# Designing a minibinder against a capsular biosynthesis protein

How can a small protein grip a surface that is both oily and charged? This site, on a capsular biosynthesis protein from an Actinomycetes bacterium, sets hydrophobic helical side chains beside acidic residues and a strand edge. A binder must cover the first while finding partners for the polar groups.

Target: MKDNDKKRLVMDLDGTLCHPKPIGGTYADCAPRLDVIQRLREFQRAGYYIIISTSRQVRTYGGRVGLLNVETLPGVLDWLQRHDVPYDEVEVAKPWCGFEGFYVDDRAIRPSEFLRNNEDELLDLIRHETEG

Starting binder, 68 residues: MLRLVTATVIYPDGRKERARIPARYDPKHGVFYPLYDEATYARYVRRPDRPSVLLFATRDFTFVLDLD

Predicted structure:
Amino acid sequence: MKDNDKKRLVMDLDGTLCHPKPIGGTYADCAPRLDVIQRLREFQRAGYYIIISTSRQVRTYGGRVGLLNVETLPGVLDWLQRHDVPYDEVEVAKPWCGFEGFYVDDRAIRPSEFLRNNEDELLDLIRHETEG
Amino acid sequence: MLRLVTATVIYPDGRKERARIPARYDPKHGVFYPLYDEATYARYVRRPDRPSVLLFATRDFTFVLDLD
């Protein structure tokens, strides 16, 4: 079975897999959200193809993908490895929604919903949004 | 330190060619991280039985870092 035939899970990083960077700290200092990571392992075992997609430092580097690849991605990979986070791909340069913006998506699941619901319940949430 | 590395360019029709692009070596992970200003995305793909690849795309093509 090709990887693009698998169910996909696109996972955010800052605020989702880890807590925000501490004031005066570095991104290496971001504390892991262990409950979210453990939940993600359950979906890996269920056969999901996992993509980490992050807007980390997009403002810092002006959305320049080449700079994000050189300046941001190595630290992301190191953090994911240190905390044994399951993933198949990492994508930098996700559009940053700003300090007071937000994302709207019919397939979006909040971290609290991810933690409180099993796979079938999450799929039901998505189905209700698209059906009605 | 940035160095020029060889990458495979893959076009939307599947055609391949070689290009030299600047990259920074990461000795901790043993990989090169290419810097390419015209890229519209960068994606690191883990492959369990082969070296990982780093994909870059512009509007017209994708880079694949060729480790061989």

All structures and binding outcomes here are predictions, with no affinity measurements behind them. Each mutant is made from the running best, initially the starting binder, and compared with it. Substitutions are always in the binder.

## R24->S, A42->L, R46->F

Q: Might this mutant be expected to bind the target more poorly?

A: Yes, poorer binding is expected. Binder strand residues R24 and A42 originally meet target V70 and N69, respectively, with R24 also salt-bridging E71. Loop residue R46 rests on target Y87. Serine cannot keep that salt bridge, but the mutant has no reliable pose, and blame cannot be apportioned.

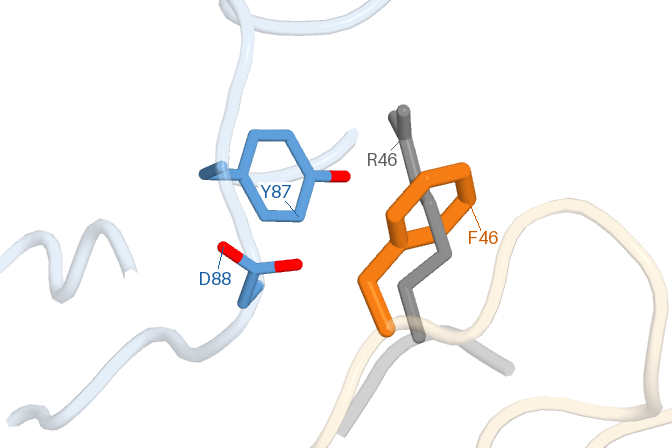
R46->F beside target Y87 and D88, with the old side chain gray, the new one orange and target residues blue. The close-ups each come from a single predicted structure, whose polar contacts are dashed; the text counts only contacts that most of the models share.

## P34->Y, Y36->S, V45->N

Q: Will these substitutions let the binder engage the target more strongly?

A: No, less strongly, by prediction. The backbone of binder P34 hydrogen-bonds to target N69, Y36 grazes G66, and V45 lies against E89. Losing proline's rigidity or valine's strand preference could matter, though the mutant's placement is uncertain.

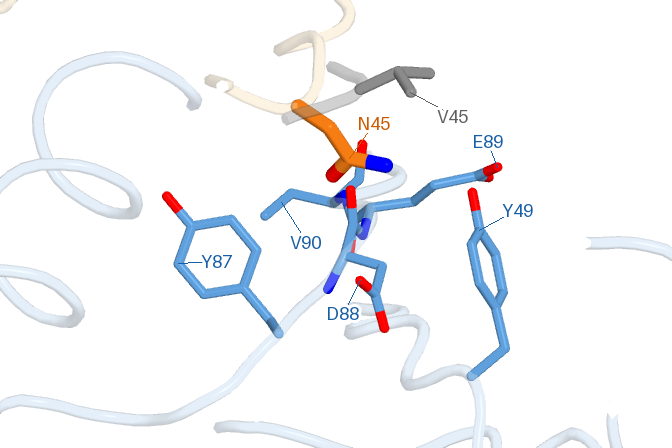
V45->N laid onto the earlier pose, near target E89 and V90.

## D37->Q

Q: Does this mutant gain or lose affinity for the target?

A: Neither; predicted affinity is about unchanged. Binder loop residue D37 forms a salt bridge with target R64, which neutral glutamine cannot do. The pair may contribute little, but the new pose is doubtful. The starting binder stays.

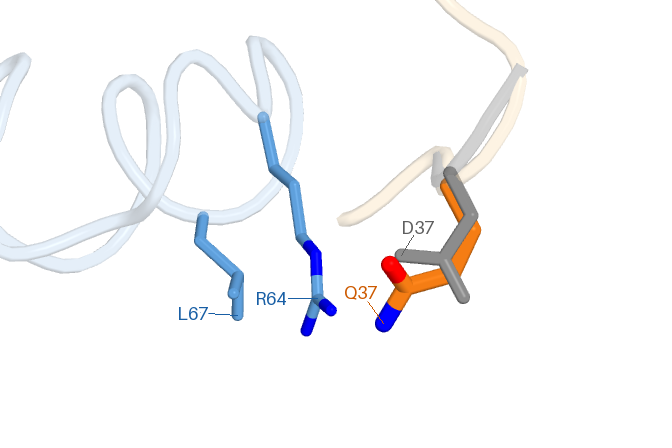
D37->Q near target R64 and L67.

## A39->E, Y44->R

Q: Might this pair be expected to weaken binding?

A: Yes, weaker binding is expected. Binder A39 touches target V65, while Y44, on a strand, lies against L73, L77 and Y87. Both substitutions bring charge to largely nonpolar surfaces, a plausible cost, although no dependable pose confirms it.

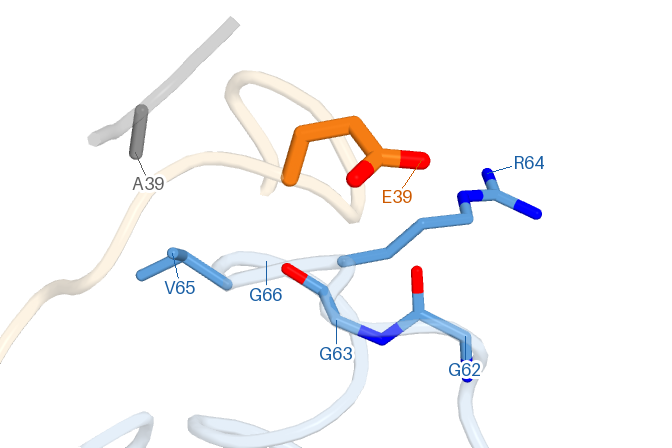
A39->E laid onto the earlier pose, near target R64, V65 and G66.

## R24->Y, R46->M

Q: Will these substitutions tighten the binder's hold?

A: No, a looser hold is predicted. Tyrosine cannot reproduce binder R24's salt bridge to target E71, and methionine removes the charge beside target Y87 and D88. Either could matter; the new contacts are unresolved.

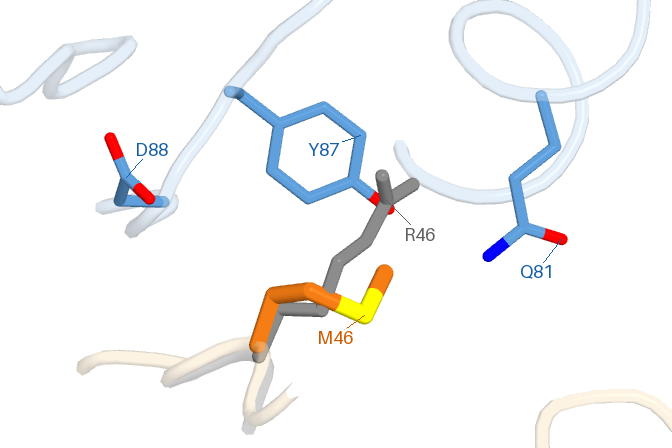
R46->M near target Q81, Y87 and D88.

## P34->D, L35->G

Q: Is affinity gained or lost with this pair?

A: Neither; computed affinity is similar. Binder P34's backbone bond to target N69 disappears, as does L35's packing against G66, L67 and V70. The replacements only brush the helix, and binder H29 loses its hydrogen bond to target Q81. The contacts do not explain this tolerance, and neither substitution is kept.

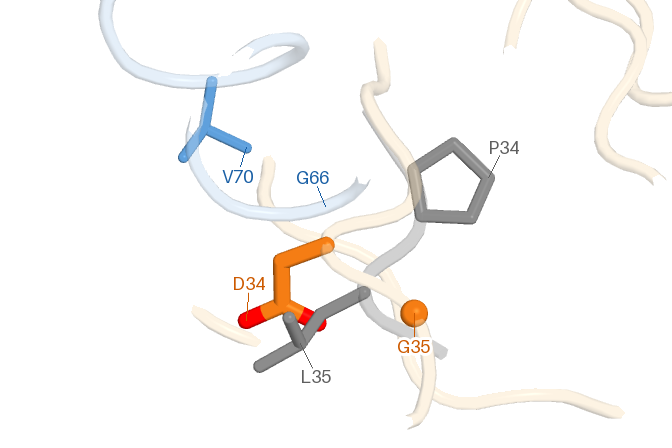
P34->D and L35->G near target G66 and V70, with the old binder laid onto the new pose.

## A42->G

Q: Might this mutant be expected to bind more poorly?

A: Yes, it should bind more poorly. Binder A42 sits against target N69. Glycine removes the methyl group and makes the strand more flexible, either of which may explain the loss. The mutant cannot be placed with confidence.

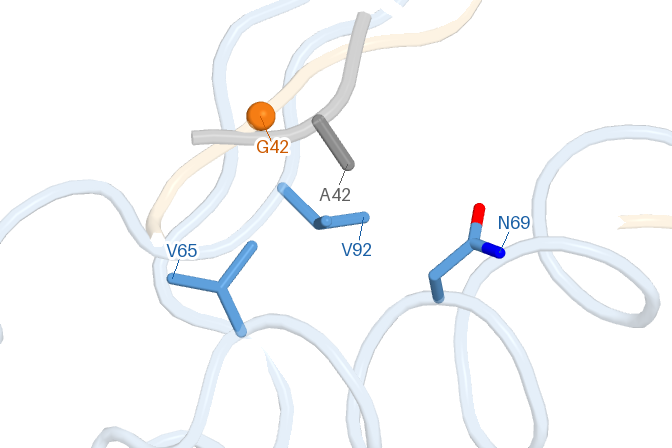
A42->G laid onto the earlier pose, near target V65, N69 and V92.

## H29->Y, L35->W, Y44->N

Q: Will this combination engage the target more strongly?

A: No, weaker engagement is predicted. Binder loop residues H29, by target D78 and Q81, and L35, by V70, both grow larger. Small, polar asparagine probably covers target L73 and L77 less well than Y44, but the pose is unreliable and no substitution is isolated.

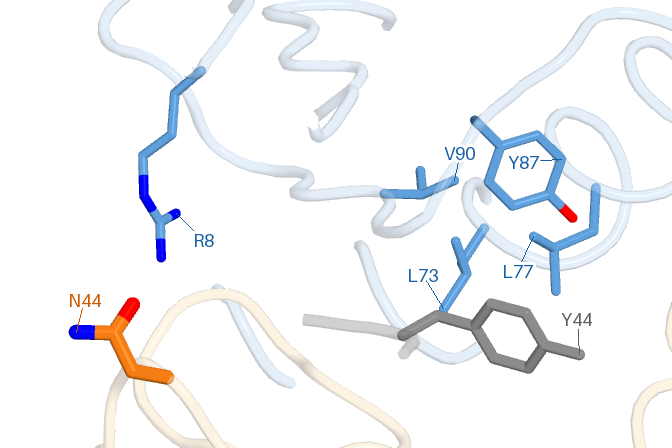
Y44->N laid onto the earlier pose, near target L73, L77 and Y87.

## R46->V

Q: Does valine here gain or lose affinity?

A: Neither; modelled affinity is about the same. Binder R46 pairs with target D88 through backbone atoms, which valine also has. Arginine may therefore be dispensable in this design, though the new pose is uncertain. The running best is unchanged.

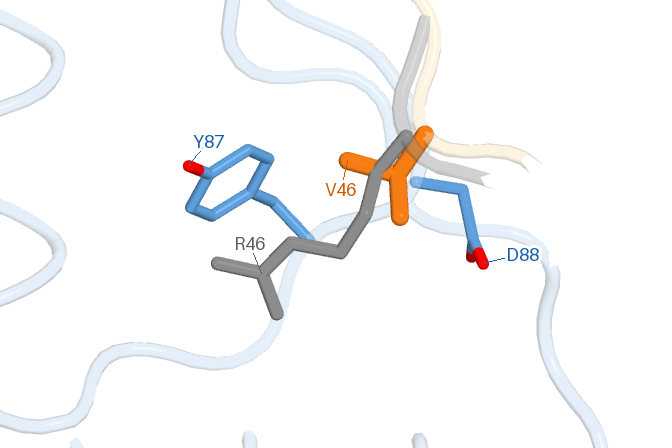
R46->V beside target Y87 and D88.

## F56->L

Q: Might this mutant be expected to bind the target more poorly?

A: No; it should bind better, and it becomes the running best. Leucine at this binder strand position meets target N69, as phenylalanine does. Binder Y33 gains contact with target V70, while H29 loses its hydrogen bond to Q81. The smaller side chain may let its neighbors settle against the helix.

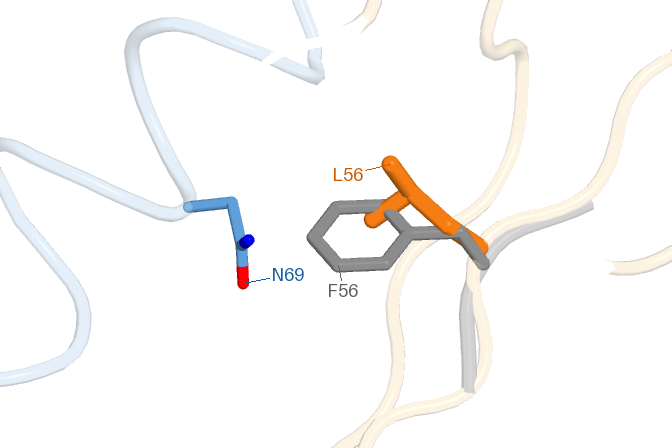
F56->L beside target N69.

## Y41->R, R43->K, R46->F

Q: Will these substitutions strengthen the interaction?

A: No, it is predicted to be far weaker. In the running best, binder Y41 skims target V65 and E91, R43 salt-bridges E89 and E91, and R46 hydrogen-bonds to the backbone of Y87. Lysine keeps the charge but offers fewer hydrogen-bonding geometries, and phenylalanine has no side-chain donor. Without a trustworthy pose, the cause stays open.

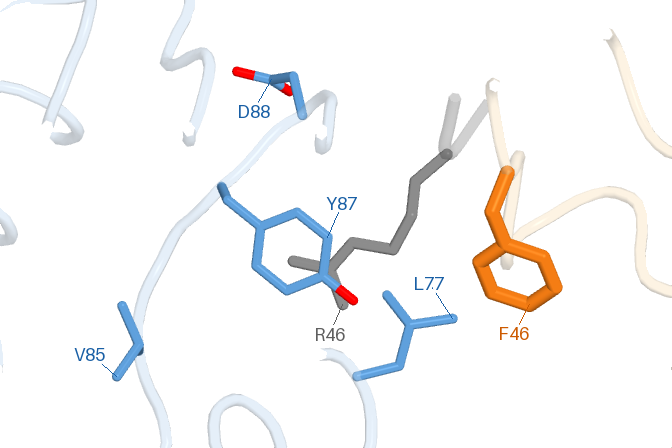
R46->F laid onto the earlier pose, near target V85, Y87 and D88.

## L35->V, R43->H

Q: Does this mutant gain or lose affinity?

A: It loses predicted affinity. Binder V35 still touches target V70 but gives up G66 and L67. H43 touches target E89 and E91 and hydrogen-bonds to E89, yet the salt bridges vanish. Since position 35 earlier tolerated glycine alongside P34->D, the lost charge is the likelier cause, although it is not isolated.

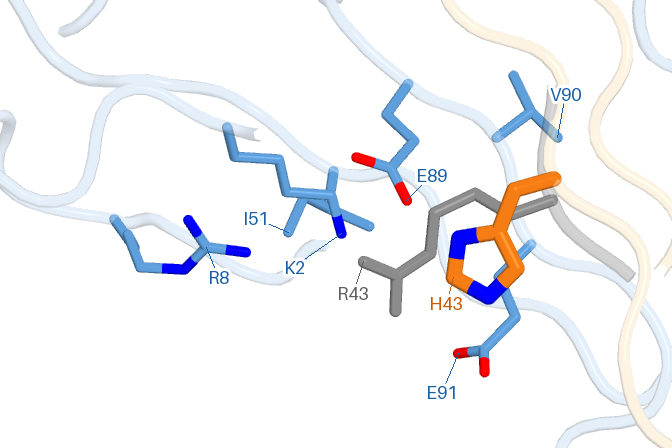
R43->H near target R8, E89 and E91.

## D26->V, Y41->R

Q: Might this pair be expected to bind more poorly?

A: No; it should bind far better, and both substitutions carry forward. Binder V26 sits against target P74, which aspartate only grazes. R41 turns tyrosine's glancing contact into a salt bridge with target E91, and binder H29 reaches target L77. Both substitutions suit their surroundings chemically, so credit cannot be divided. Y41->R also appeared in the preceding triple mutant, whose predicted loss may stem from its other substitutions.

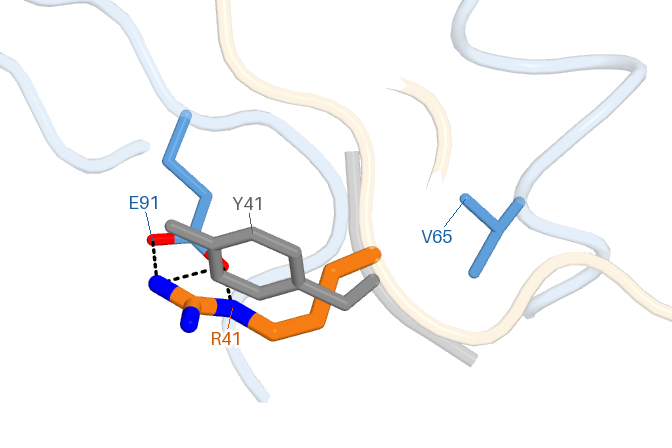
Y41->R near target V65 and E91.

## R46->Y

Q: Will tyrosine here let the binder engage more strongly?

A: No, far less strongly, by prediction. Binder R46 lies against target Y87, hydrogen-bonds to its backbone and pairs with D88. Given valine's earlier tolerance, a bulky ring may be the problem more than lost charge, but no reliable pose shows this.

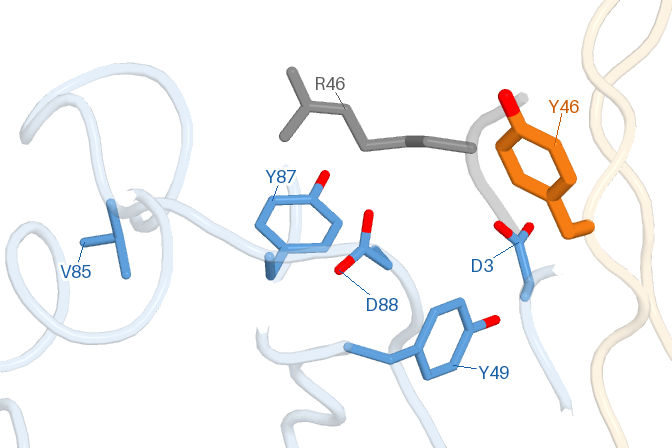
R46->Y laid onto the earlier pose, near target V85, Y87 and D88.

## R18->P, Y33->W, T40->Q

Q: Do these substitutions gain or lose affinity?

A: They gain a great deal of predicted affinity, giving a new running best. Binder Y33 covers target N69, L73 and P74. The larger W33 adds V70 and L77 and hydrogen-bonds to N69, including its backbone. Position 18 has no lasting target contact either way, and position 40 still only skims V65, so tryptophan is the likely, unproven source. Binder H29 shifts from target L77 to G75, while V26 loses P74 and L35 loses G66.

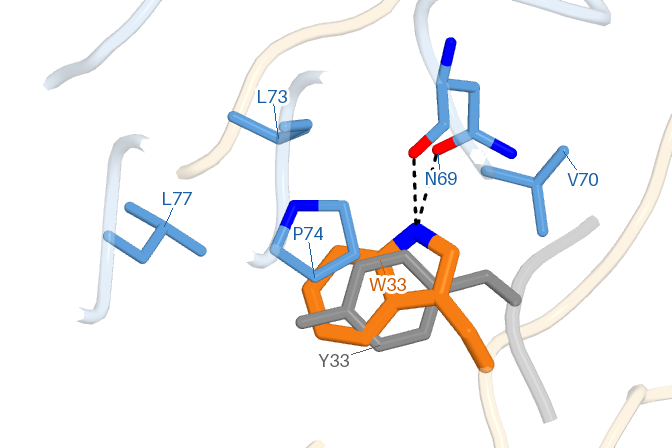
Y33->W against target N69, V70, L73, P74 and L77.

## W33->L

Q: Might this mutant be expected to bind more poorly?

A: Yes, much poorer binding is expected. Of tryptophan's contacts, leucine keeps only target P74, and binder P34 and A42 also lose hold of target N69. Small gains at binder V26, H29 and L35 do not compensate. This single substitution suggests that the position needs a broad ring able to donate a hydrogen bond. W33 stays.

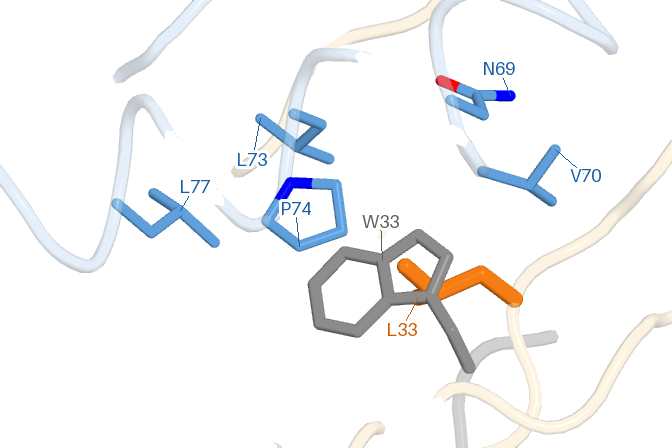
W33->L against target N69, V70, L73, P74 and L77.

## K28->L, R46->P

Q: Will this pair let the binder engage the target more strongly?

A: No, far weaker engagement is predicted. Binder loop residue K28 has no stable target contact in the running best, whereas R46 hydrogen-bonds to target Y87 and pairs with the D88 backbone. Proline lacks a backbone NH and could disrupt that pairing, though the pose is uncertain and K28->L may contribute.

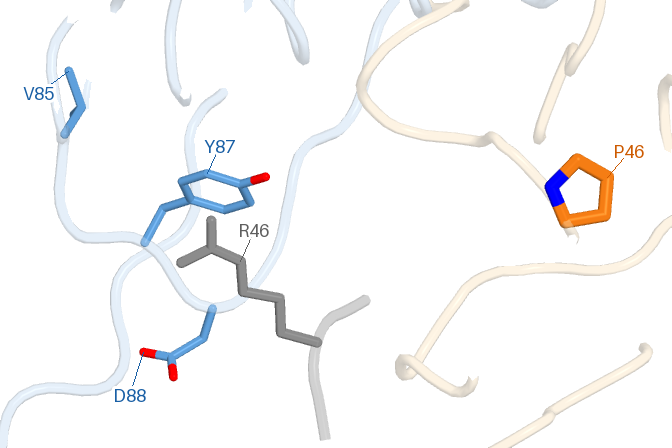
R46->P laid onto the earlier pose, near target V85, Y87 and D88.

## What this target wants

The best design overall carries R18->P, D26->V, Y33->W, T40->Q, Y41->R and F56->L. It has a confidently modelled interface and is predicted to bind far better than the start.

Final binder: MLRLVTATVIYPDGRKEPARIPARYVPKHGVFWPLYDEAQRARYVRRPDRPSVLLLATRDFTFVLDLD

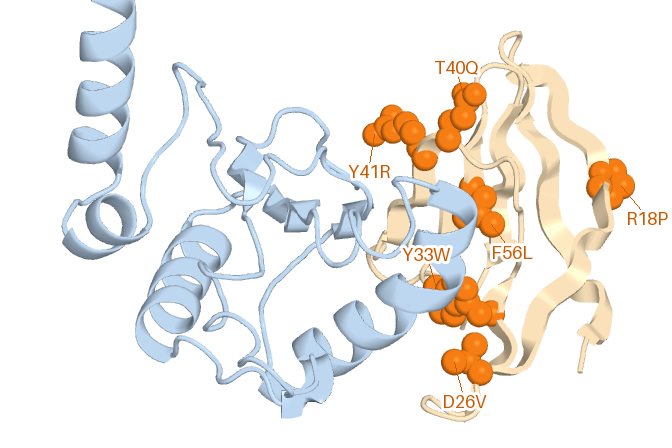
The final complex, with the target pale blue, the binder pale orange and side chains that differ from the start as orange spheres.

On the target's helix, the predictions favor tryptophan at binder position 33, covering the surface from N69 to L77. Binder Y44 shares that hydrophobic patch, and leucine is preferred to phenylalanine at 56.

Along the target's strand edge, they favor backbone pairing of binder A42, Y44 and R46 with target V92, V90 and D88, respectively. Arginines at binder 24, 41 and 43 supply partners for target E71, E91 and E89, though their individual contributions are untested.

The clearest substitutions to avoid are leucine at 33, glycine at 42 and tyrosine at 46. With less certainty, since they come in combinations, the predictions also disfavor replacing R24, R43 or Y44, or putting phenylalanine or proline at 46.